Antibody Fv variants against a Flavobacteriaceae helix-turn-helix transcriptional regulator

The target was a helix-turn-helix transcriptional regulator from Flavobacteriaceae.

Target sequence (residues cited without a prefix): MEPTQALLLANIKRIRKEKGLTQKDVAEGCGMLVPTYSRLERGGSNPSLASIVRIADALGIGVIELFQSSEIKDKSVAQKLSMINELSEYNRNVVTILLDSMIEKDRVEKLQDVKMKSRLSELNAIRKKA

Starting Fv (heavy chain H: and light chain L:, each numbered sequentially): VH: QVQLVQSGAEVKKPGSSVKVSCKASGGTSSIFFIHWVRQAPGQGLEWMGIIDSDDGAAYYNQRFKGRVTITADESTSTAYMELSSLRSEDTAVYYCARLRHGRGGGILTSVWGQGTLVTVSS VL: DIVMTQTPLSLSVTPGQPASISCRSSQSLVFYDGNNRLHWYLQKPGQSPQLLIYEASNRASGVPDRFSGSGSGTDFTLKISRVEAEDVGVYYCMQHRLLSLTFGQGTKLEIK

Here is the predicted structure of the unmutated complex.
Amino acid sequence: MEPTQALLLANIKRIRKEKGLTQKDVAEGCGMLVPTYSRLERGGSNPSLASIVRIADALGIGVIELFQSSEIKDKSVAQKLSMINELSEYNRNVVTILLDSMIEKDRVEKLQDVKMKSRLSELNAIRKKA
Amino acid sequence: QVQLVQSGAEVKKPGSSVKVSCKASGGTSSIFFIHWVRQAPGQGLEWMGIIDSDDGAAYYNQRFKGRVTITADESTSTAYMELSSLRSEDTAVYYCARLRHGRGGGILTSVWGQGTLVTVSS
Amino acid sequence: DIVMTQTPLSLSVTPGQPASISCRSSQSLVFYDGNNRLHWYLQKPGQSPQLLIYEASNRASGVPDRFSGSGSGTDFTLKISRVEAEDVGVYYCMQHRLLSLTFGQGTKLEIK
């Protein structure tokens, strides 16, 4: 089984259990027969992209959550930064460059987001007049 | 309308085992998920583990070092918690609980059993 | 493991006065759907725990509006605007962010 598929199936199962949803709840929410869904959870089938999207919707989450490590996802930014020293030298250098770039990009985007919220407020006022 | 009804109080000697039952009634016969939580006299709540009846998987608090076994029997709508190698510190009220959330959030179910007192004394 | 730290551990309150209980978690309790997986329970003497507040701020069915919850992430507060005699018992915060449950130590509320 490919690592990405293993992560996907592990996340589906974990999130379902954390919500207290049964296999039937998810199967019905995504239009899948219960035995078909149960086989998927056991790793007995390769879900299509359409199935993955419907499962995420049935779980009430964004599809991206199915592809993230829960252990790393739940850590604080400070905890994740402390893990940088555990990376290979190459990966640590890549992360550092990306962090520098993302911090600067975020500064620019925050200024643009203020403008976007103002525009959305204006659009909502126009919509109410329609 | 689901109720969780637990087995009666027990008095046990150190070194023995206890098996507490938790029967779901008053609704669907399915167990779904059952948590086990205990409370020593005058103390707080301590999570022991959970059973998922769909795949039979159980997950445990490592503080019990493998002394806890949680099982479910869907044919009788009953979950069980067995605690082995009992010590006086295991004297507590043992609760089962079914806790479920909605897909977009919210609480669908927060149902607790009435509790089962287990007294461990020599 | 997520550690839940609850303060104070006991309160003695004159009837009609407010009460406030704090709960802090060692990790964020924000779930994948954006909701905080922090719940407040009241355990009255001789009873099983009863849900008061779910997902940090929502009152469970039948809970009086003098109870309110607030907070997000790792810091949460339960407030009782006017304590009444029926409010005595032990209050627990509980995280359900993980499959495992963890509880605060409990806050015993008494009327003085």

All structures and binding outcomes described here were predicted by computation, and none came from an experiment.

Trial 1. H:Phe33Lys put a flexible, positively charged side chain in place of a CDR-H1 ring that rested against target Lys17, Gly20 and Leu21. Computed binding went down, and the starting design remained the incumbent. The variant could not be placed reliably on the target. Lysine probably gave up nonpolar contact while bringing a like charge close to Lys17.

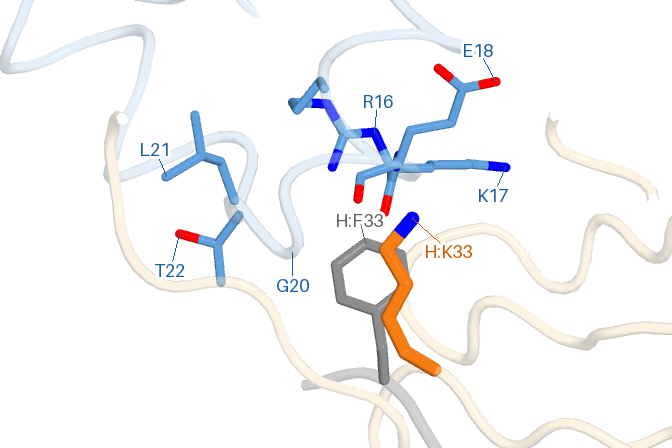
H:Phe33Lys is shown with target Arg16, Lys17, Glu18, Gly20, Leu21 and Thr22, with the old side chain in gray, the new one in orange and target residues in blue. Throughout, dashed lines are the polar contacts of just the one model drawn; the text follows the consensus of the predictions, so the two can differ.

Trial 2. H:Asp55Glu lengthened an acidic CDR-H2 residue that formed a salt bridge with Lys17 and lay near the like-charged Glu41. Predicted binding was weaker, and the mutation was dropped. No dependable complex emerged, but the extra methylene may have moved the carboxylate away from Lys17 or toward Glu41.

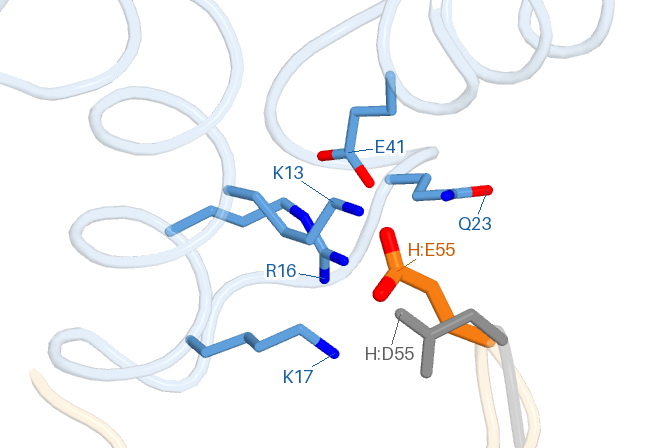
H:Asp55Glu is overlaid on the incumbent's pose beside target Lys13, Arg16, Lys17, Gln23 and Glu41.

Trial 3. H:Asp55Tyr replaced the same partner of Lys17 with a large, neutral aromatic residue. The variant was a poorer predicted binder, so aspartate stayed. Its binding geometry was uncertain. Any relief of repulsion from Glu41 apparently failed to offset the missing salt bridge or the added bulk. Together with trial 2, this suggested a preference for a short acid here.

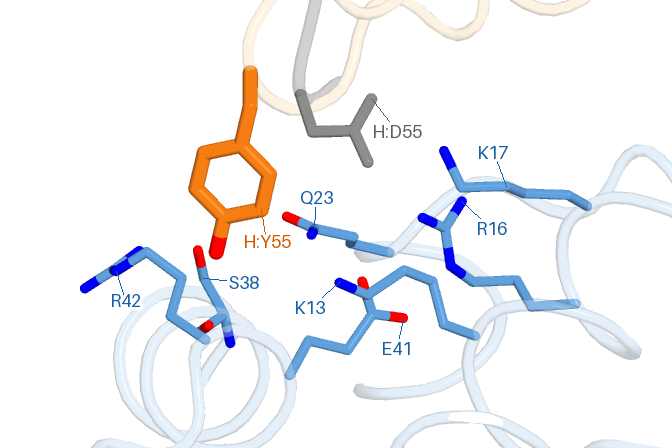
H:Asp55Tyr is superimposed on the incumbent's pose, with target residues including Arg16, Lys17, Glu41 and Arg42.

Trial 4. L:Tyr32Leu altered a CDR-L1 tyrosine that hydrogen-bonded to Arg14 and lay against Ile15, Ile61, Glu65 and Lys73. The mutation was predicted to diminish binding and was not kept. The model did not settle on a trustworthy arrangement. Leucine has no hydroxyl for hydrogen bonding and probably could not span this broad patch of polar and nonpolar residues.

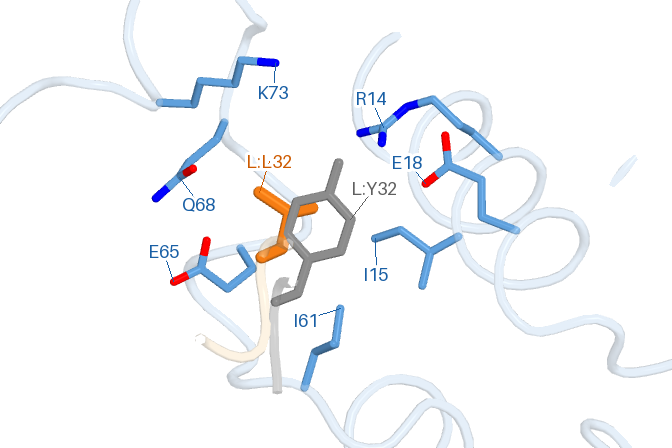
L:Tyr32Leu appears among target residues including Arg14, Ile15, Ile61, Glu65 and Lys73.

Trial 5. H:Arg103Tyr changed a CDR-H3 arginine that leaned on Ala58 and hydrogen-bonded to that residue's backbone, while its own backbone bonded to Lys19. By the model, the variant was less likely to bind, and the incumbent stood. New contacts could not be assigned with confidence. A rigid ring may have fitted this part of the loop less easily than a flexible chain.

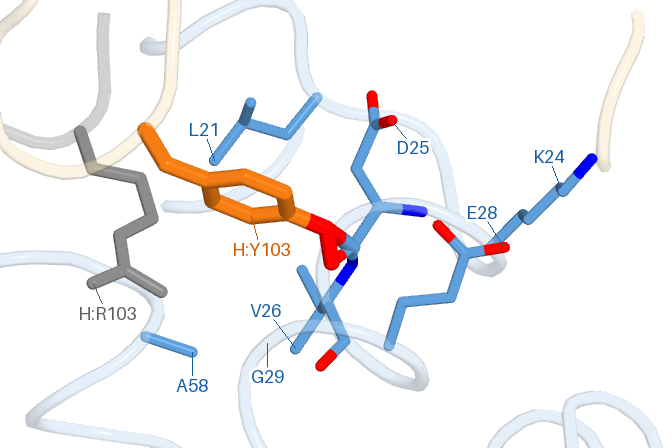
H:Arg103Tyr is drawn with target residues including Leu21, Asp25, Glu28, Gly29 and Ala58.

Trial 6. H:Asp52Gln and H:Gly102Asn were made together. The CDR-H2 aspartate formed salt bridges with Arg16 and Lys17, whereas the CDR-H3 glycine only grazed Lys19. Computed binding fell, and neither mutation was retained. No reliable pose was obtained. Neutralizing the aspartate was a plausible cause, but replacing glycine could also have strained its loop, and the effects were not separated.

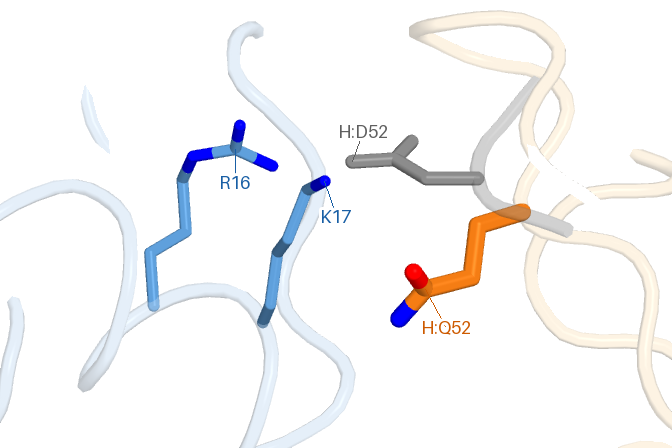
H:Asp52Gln is shown next to target Arg16 and Lys17.

Trial 7. H:Leu99Asp in CDR-H3 was paired with L:Leu98Phe in CDR-L3. The leucines made only marginal contact, with Gly20 and Glu18 respectively. The pair gave weaker predicted binding and was discarded. The variant's placement was uncertain, and the sparse original contacts did not explain the loss or point to either mutation.

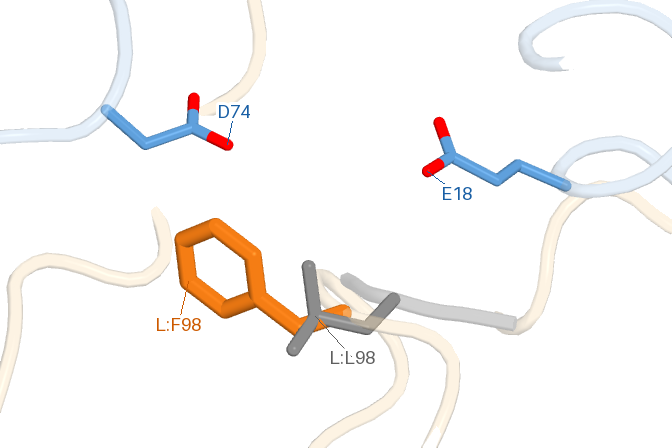
L:Leu98Phe is laid onto the incumbent's pose near target Glu18 and Asp74.

Trial 8. L:Leu99Ile shifted the branch point of a CDR-L3 side chain that sat against Lys17 and Glu18. Computed binding was essentially unchanged, and the incumbent kept its leucine. Isoleucine touched the same residues, suggesting that either aliphatic shape could cover this stretch of target helix.

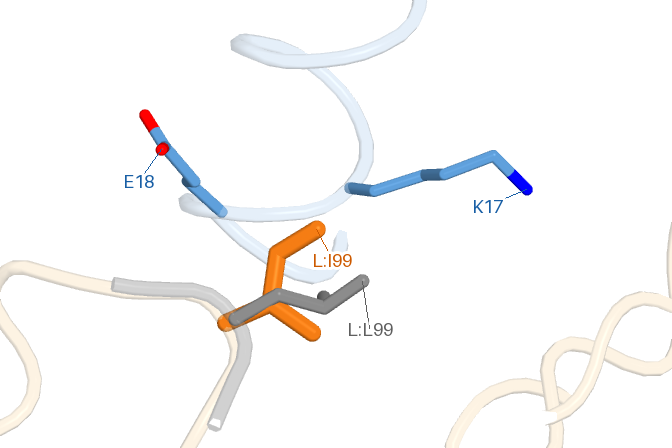
L:Leu99Ile appears beside target Lys17 and Glu18.

Trial 9. H:Arg100Leu substituted a nonpolar residue for the CDR-H3 arginine that formed a salt bridge with Asp25. This made a poorer predicted binder, and arginine was retained. Although the complex could not be modelled confidently, the likely cost was the charge pair, which leucine cannot form.

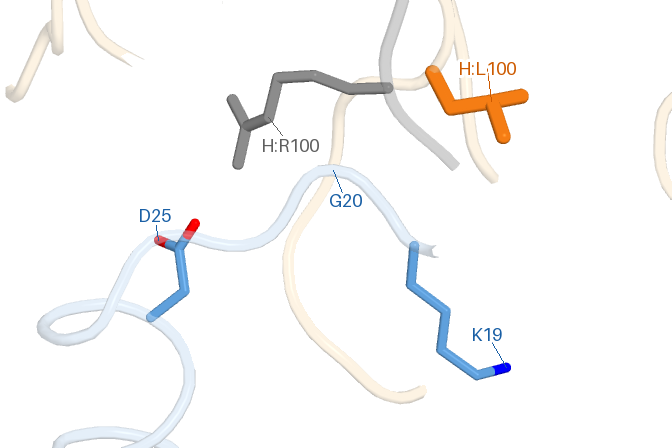
H:Arg100Leu is shown with target Lys19, Gly20 and Asp25.

Trial 10. L:Phe31Tyr added a hydroxyl to a CDR-L1 ring that lay against Glu18 and Lys19. Computed binding went up, and the variant became the incumbent. Tyrosine preserved both contacts and added a hydrogen bond to Glu18. Nearby, L:Tyr32 gained packing against Arg14, while L:Arg97 lost its salt bridge to Glu18. The benefit probably came from adding a polar bond without giving up the ring.

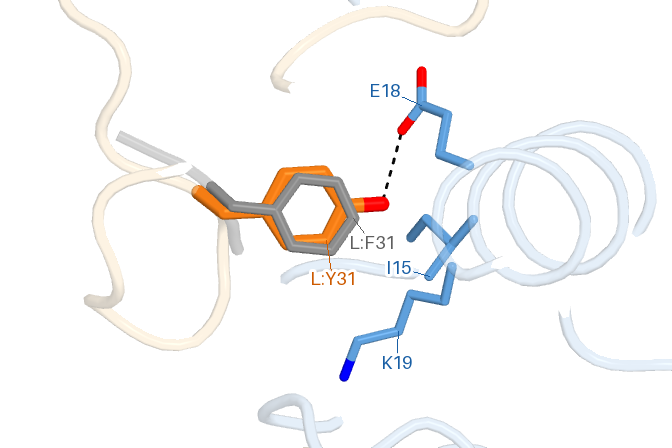
L:Phe31Tyr is drawn alongside target Ile15, Glu18 and Lys19.

Trial 11. H:Arg100Leu was applied to the new incumbent, in which the arginine paired with Asp25, rested on Gly20 and hydrogen-bonded to the Gly20 backbone. Predicted binding was far weaker, and the mutation was rejected. There was no dependable pose. The penalty may have exceeded that of trial 9 because arginine had more interactions to lose in this background.

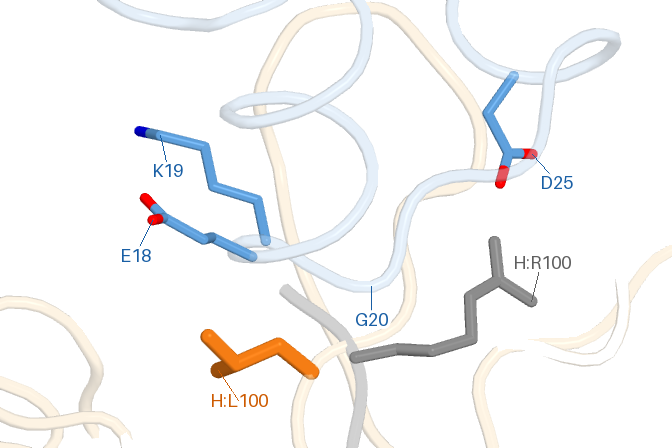
H:Arg100Leu appears with target Glu18, Lys19, Gly20 and Asp25.

Trial 12. H:Ala57Asp introduced an acid at a CDR-H2 position where alanine only brushed Lys17. The mutation was predicted to boost binding and was carried forward. The aspartate formed a salt bridge with Lys17, although L:Tyr32 lost contact with Lys73. It seemed to extend the acidic cluster of H:Asp52, H:Asp54 and H:Asp55 around the basic Arg16 and Lys17.

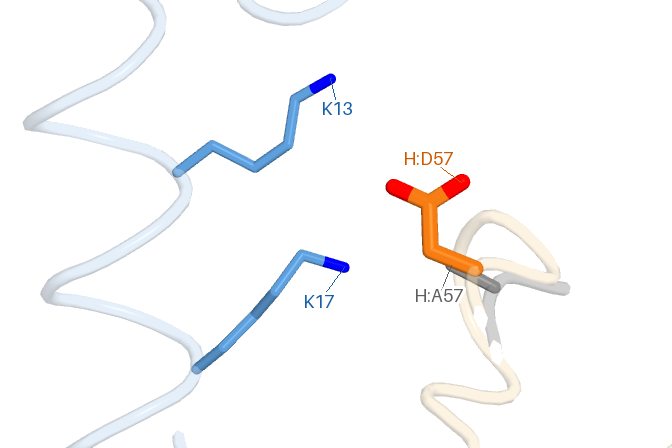
H:Ala57Asp is shown near target Lys13 and Lys17.

Trial 13. H:Arg103Asn shortened and neutralized an arginine that, in this incumbent, only skimmed Leu21, Asp25 and Glu28. Computed binding went down, leaving the incumbent in place. Asparagine rested against Asp25, H:His101 gained packing against Lys19, and H:Gly104 made a main-chain hydrogen bond with Ala58. These gains did not explain the result. The loss of positive charge near an acidic surface, shared with trial 5, may have mattered.

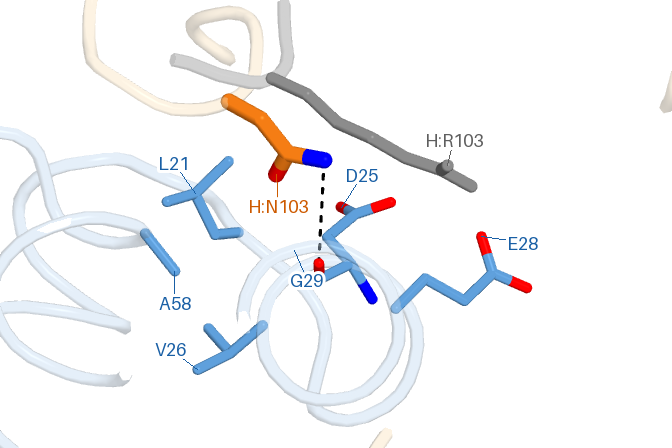
H:Arg103Asn is drawn with target Leu21, Asp25, Val26, Glu28, Gly29 and Ala58.

Trial 14. H:Phe33Leu exchanged the ring that touched Lys17, Gly20 and Leu21 for a smaller hydrophobic side chain. The variant was a better predicted binder and took over as incumbent. Leucine kept the Lys17 and Gly20 contacts but not that with Leu21. Elsewhere, H:Arg100 gained packing against Gly20, L:His96 hydrogen-bonded to the Glu18 backbone, and L:Arg97 formed a salt bridge with Asp74. Reduced bulk may have let neighboring loops settle closer, without the charge that lysine brought in trial 1.

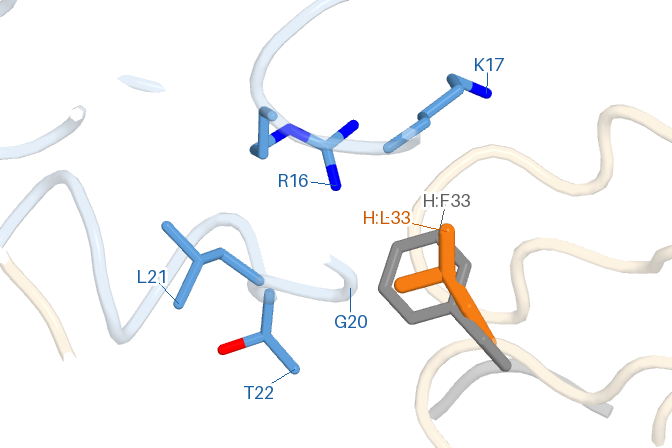
H:Phe33Leu appears beside target Arg16, Lys17, Gly20, Leu21 and Thr22.

Trial 15. H:Phe32Gly and L:Leu98Gly removed a CDR-H1 ring that rested on Thr22 and a CDR-L3 side chain that scarcely reached Glu18. By the model, the double mutant was more likely to bind, and both mutations were kept. The glycines made only glancing contact with those residues. H:Tyr59 gained a hydrogen bond to Lys17, and L:Arg97 no longer lay close to the like-charged Arg14. The loops may have relaxed into a better fit, but neither mutation could be credited alone.

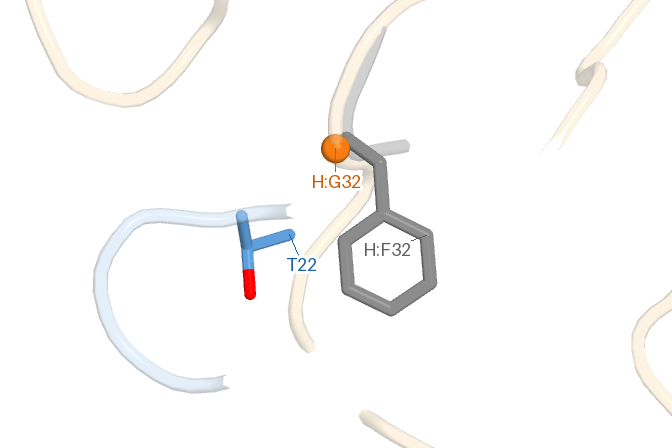
H:Phe32Gly is shown with target Thr22.

Trial 16. H:Tyr59Trp was combined with H:Arg100His. The CDR-H2 tyrosine lay along Lys17 and hydrogen-bonded to it, while the arginine touched Gly20 and paired with Asp25. Predicted binding stayed about level, and the incumbent was retained. Tryptophan made no persistent target contact, whereas histidine met Leu21 and Asp25 and hydrogen-bonded to the latter. Histidine may have preserved a polar link that leucine could not, although opposing effects of the two mutations could have cancelled.

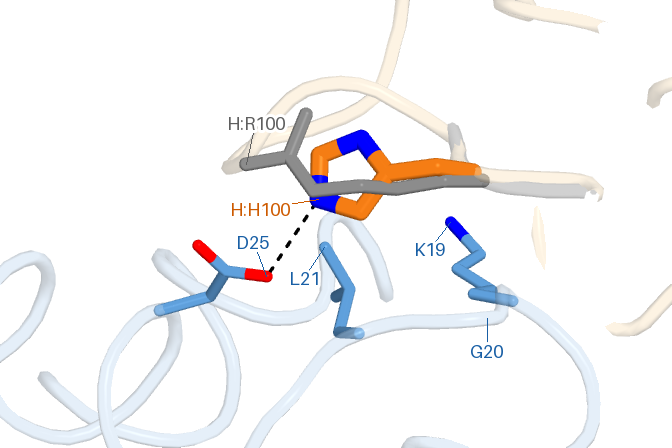
H:Arg100His is drawn among target Lys19, Gly20, Leu21 and Asp25.

The best design overall was that of trial 15, carrying H:Phe32Gly, H:Phe33Leu, H:Ala57Asp, L:Phe31Tyr and L:Leu98Gly. Its predicted binding was far stronger than that of the starting design, and its interface was modelled with confidence.

Final Fv: VH: QVQLVQSGAEVKKPGSSVKVSCKASGGTSSIGLIHWVRQAPGQGLEWMGIIDSDDGDAYYNQRFKGRVTITADESTSTAYMELSSLRSEDTAVYYCARLRHGRGGGILTSVWGQGTLVTVSS VL: DIVMTQTPLSLSVTPGQPASISCRSSQSLVYYDGNNRLHWYLQKPGQSPQLLIYEASNRASGVPDRFSGSGSGTDFTLKISRVEAEDVGVYYCMQHRGLSLTFGQGTKLEIK

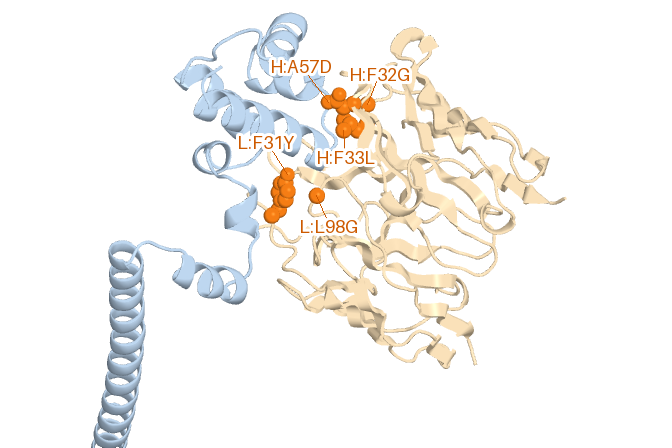
The whole final complex is shown with the target in pale blue, the binder in pale orange and the side chains that differ from the start as orange spheres.

The predictions favored a binder that surrounded the target helix from Arg14 to Lys19 and the loop following it. Arg16 and Lys17 were best met by short acids, with H:Asp52, H:Asp54, H:Asp55 and H:Asp57 supplying salt bridges and H:Tyr59 adding a hydrogen bond. Medium-sized aliphatic residues suited the surface around Lys17: leucine at H:33, and leucine or isoleucine at L:99. Tyrosine was preferred at L:31 and L:32, where it combined ring packing with hydrogen bonds to Glu18 and Arg14, respectively. Asp25 appeared to need a polar partner at H:100, either arginine or possibly histidine. Further contacts, never varied, linked L:Asp33 and H:His101 to Lys19, L:Arg37 and L:His96 to the Glu18 backbone, and H:Gly104 to Ala58. Glycines at H:32 and L:98 were favored as a pair.

The predictions argued against lysine at H:33, larger residues at H:55, leucine at H:100 or L:32, and tyrosine or asparagine in place of H:Arg103. Overall, they favored preserving the charge pairs with Arg16, Lys17 and Asp25, adding polar bonds where existing packing could be kept, and limiting bulk against the loop from Gly20 to Thr22.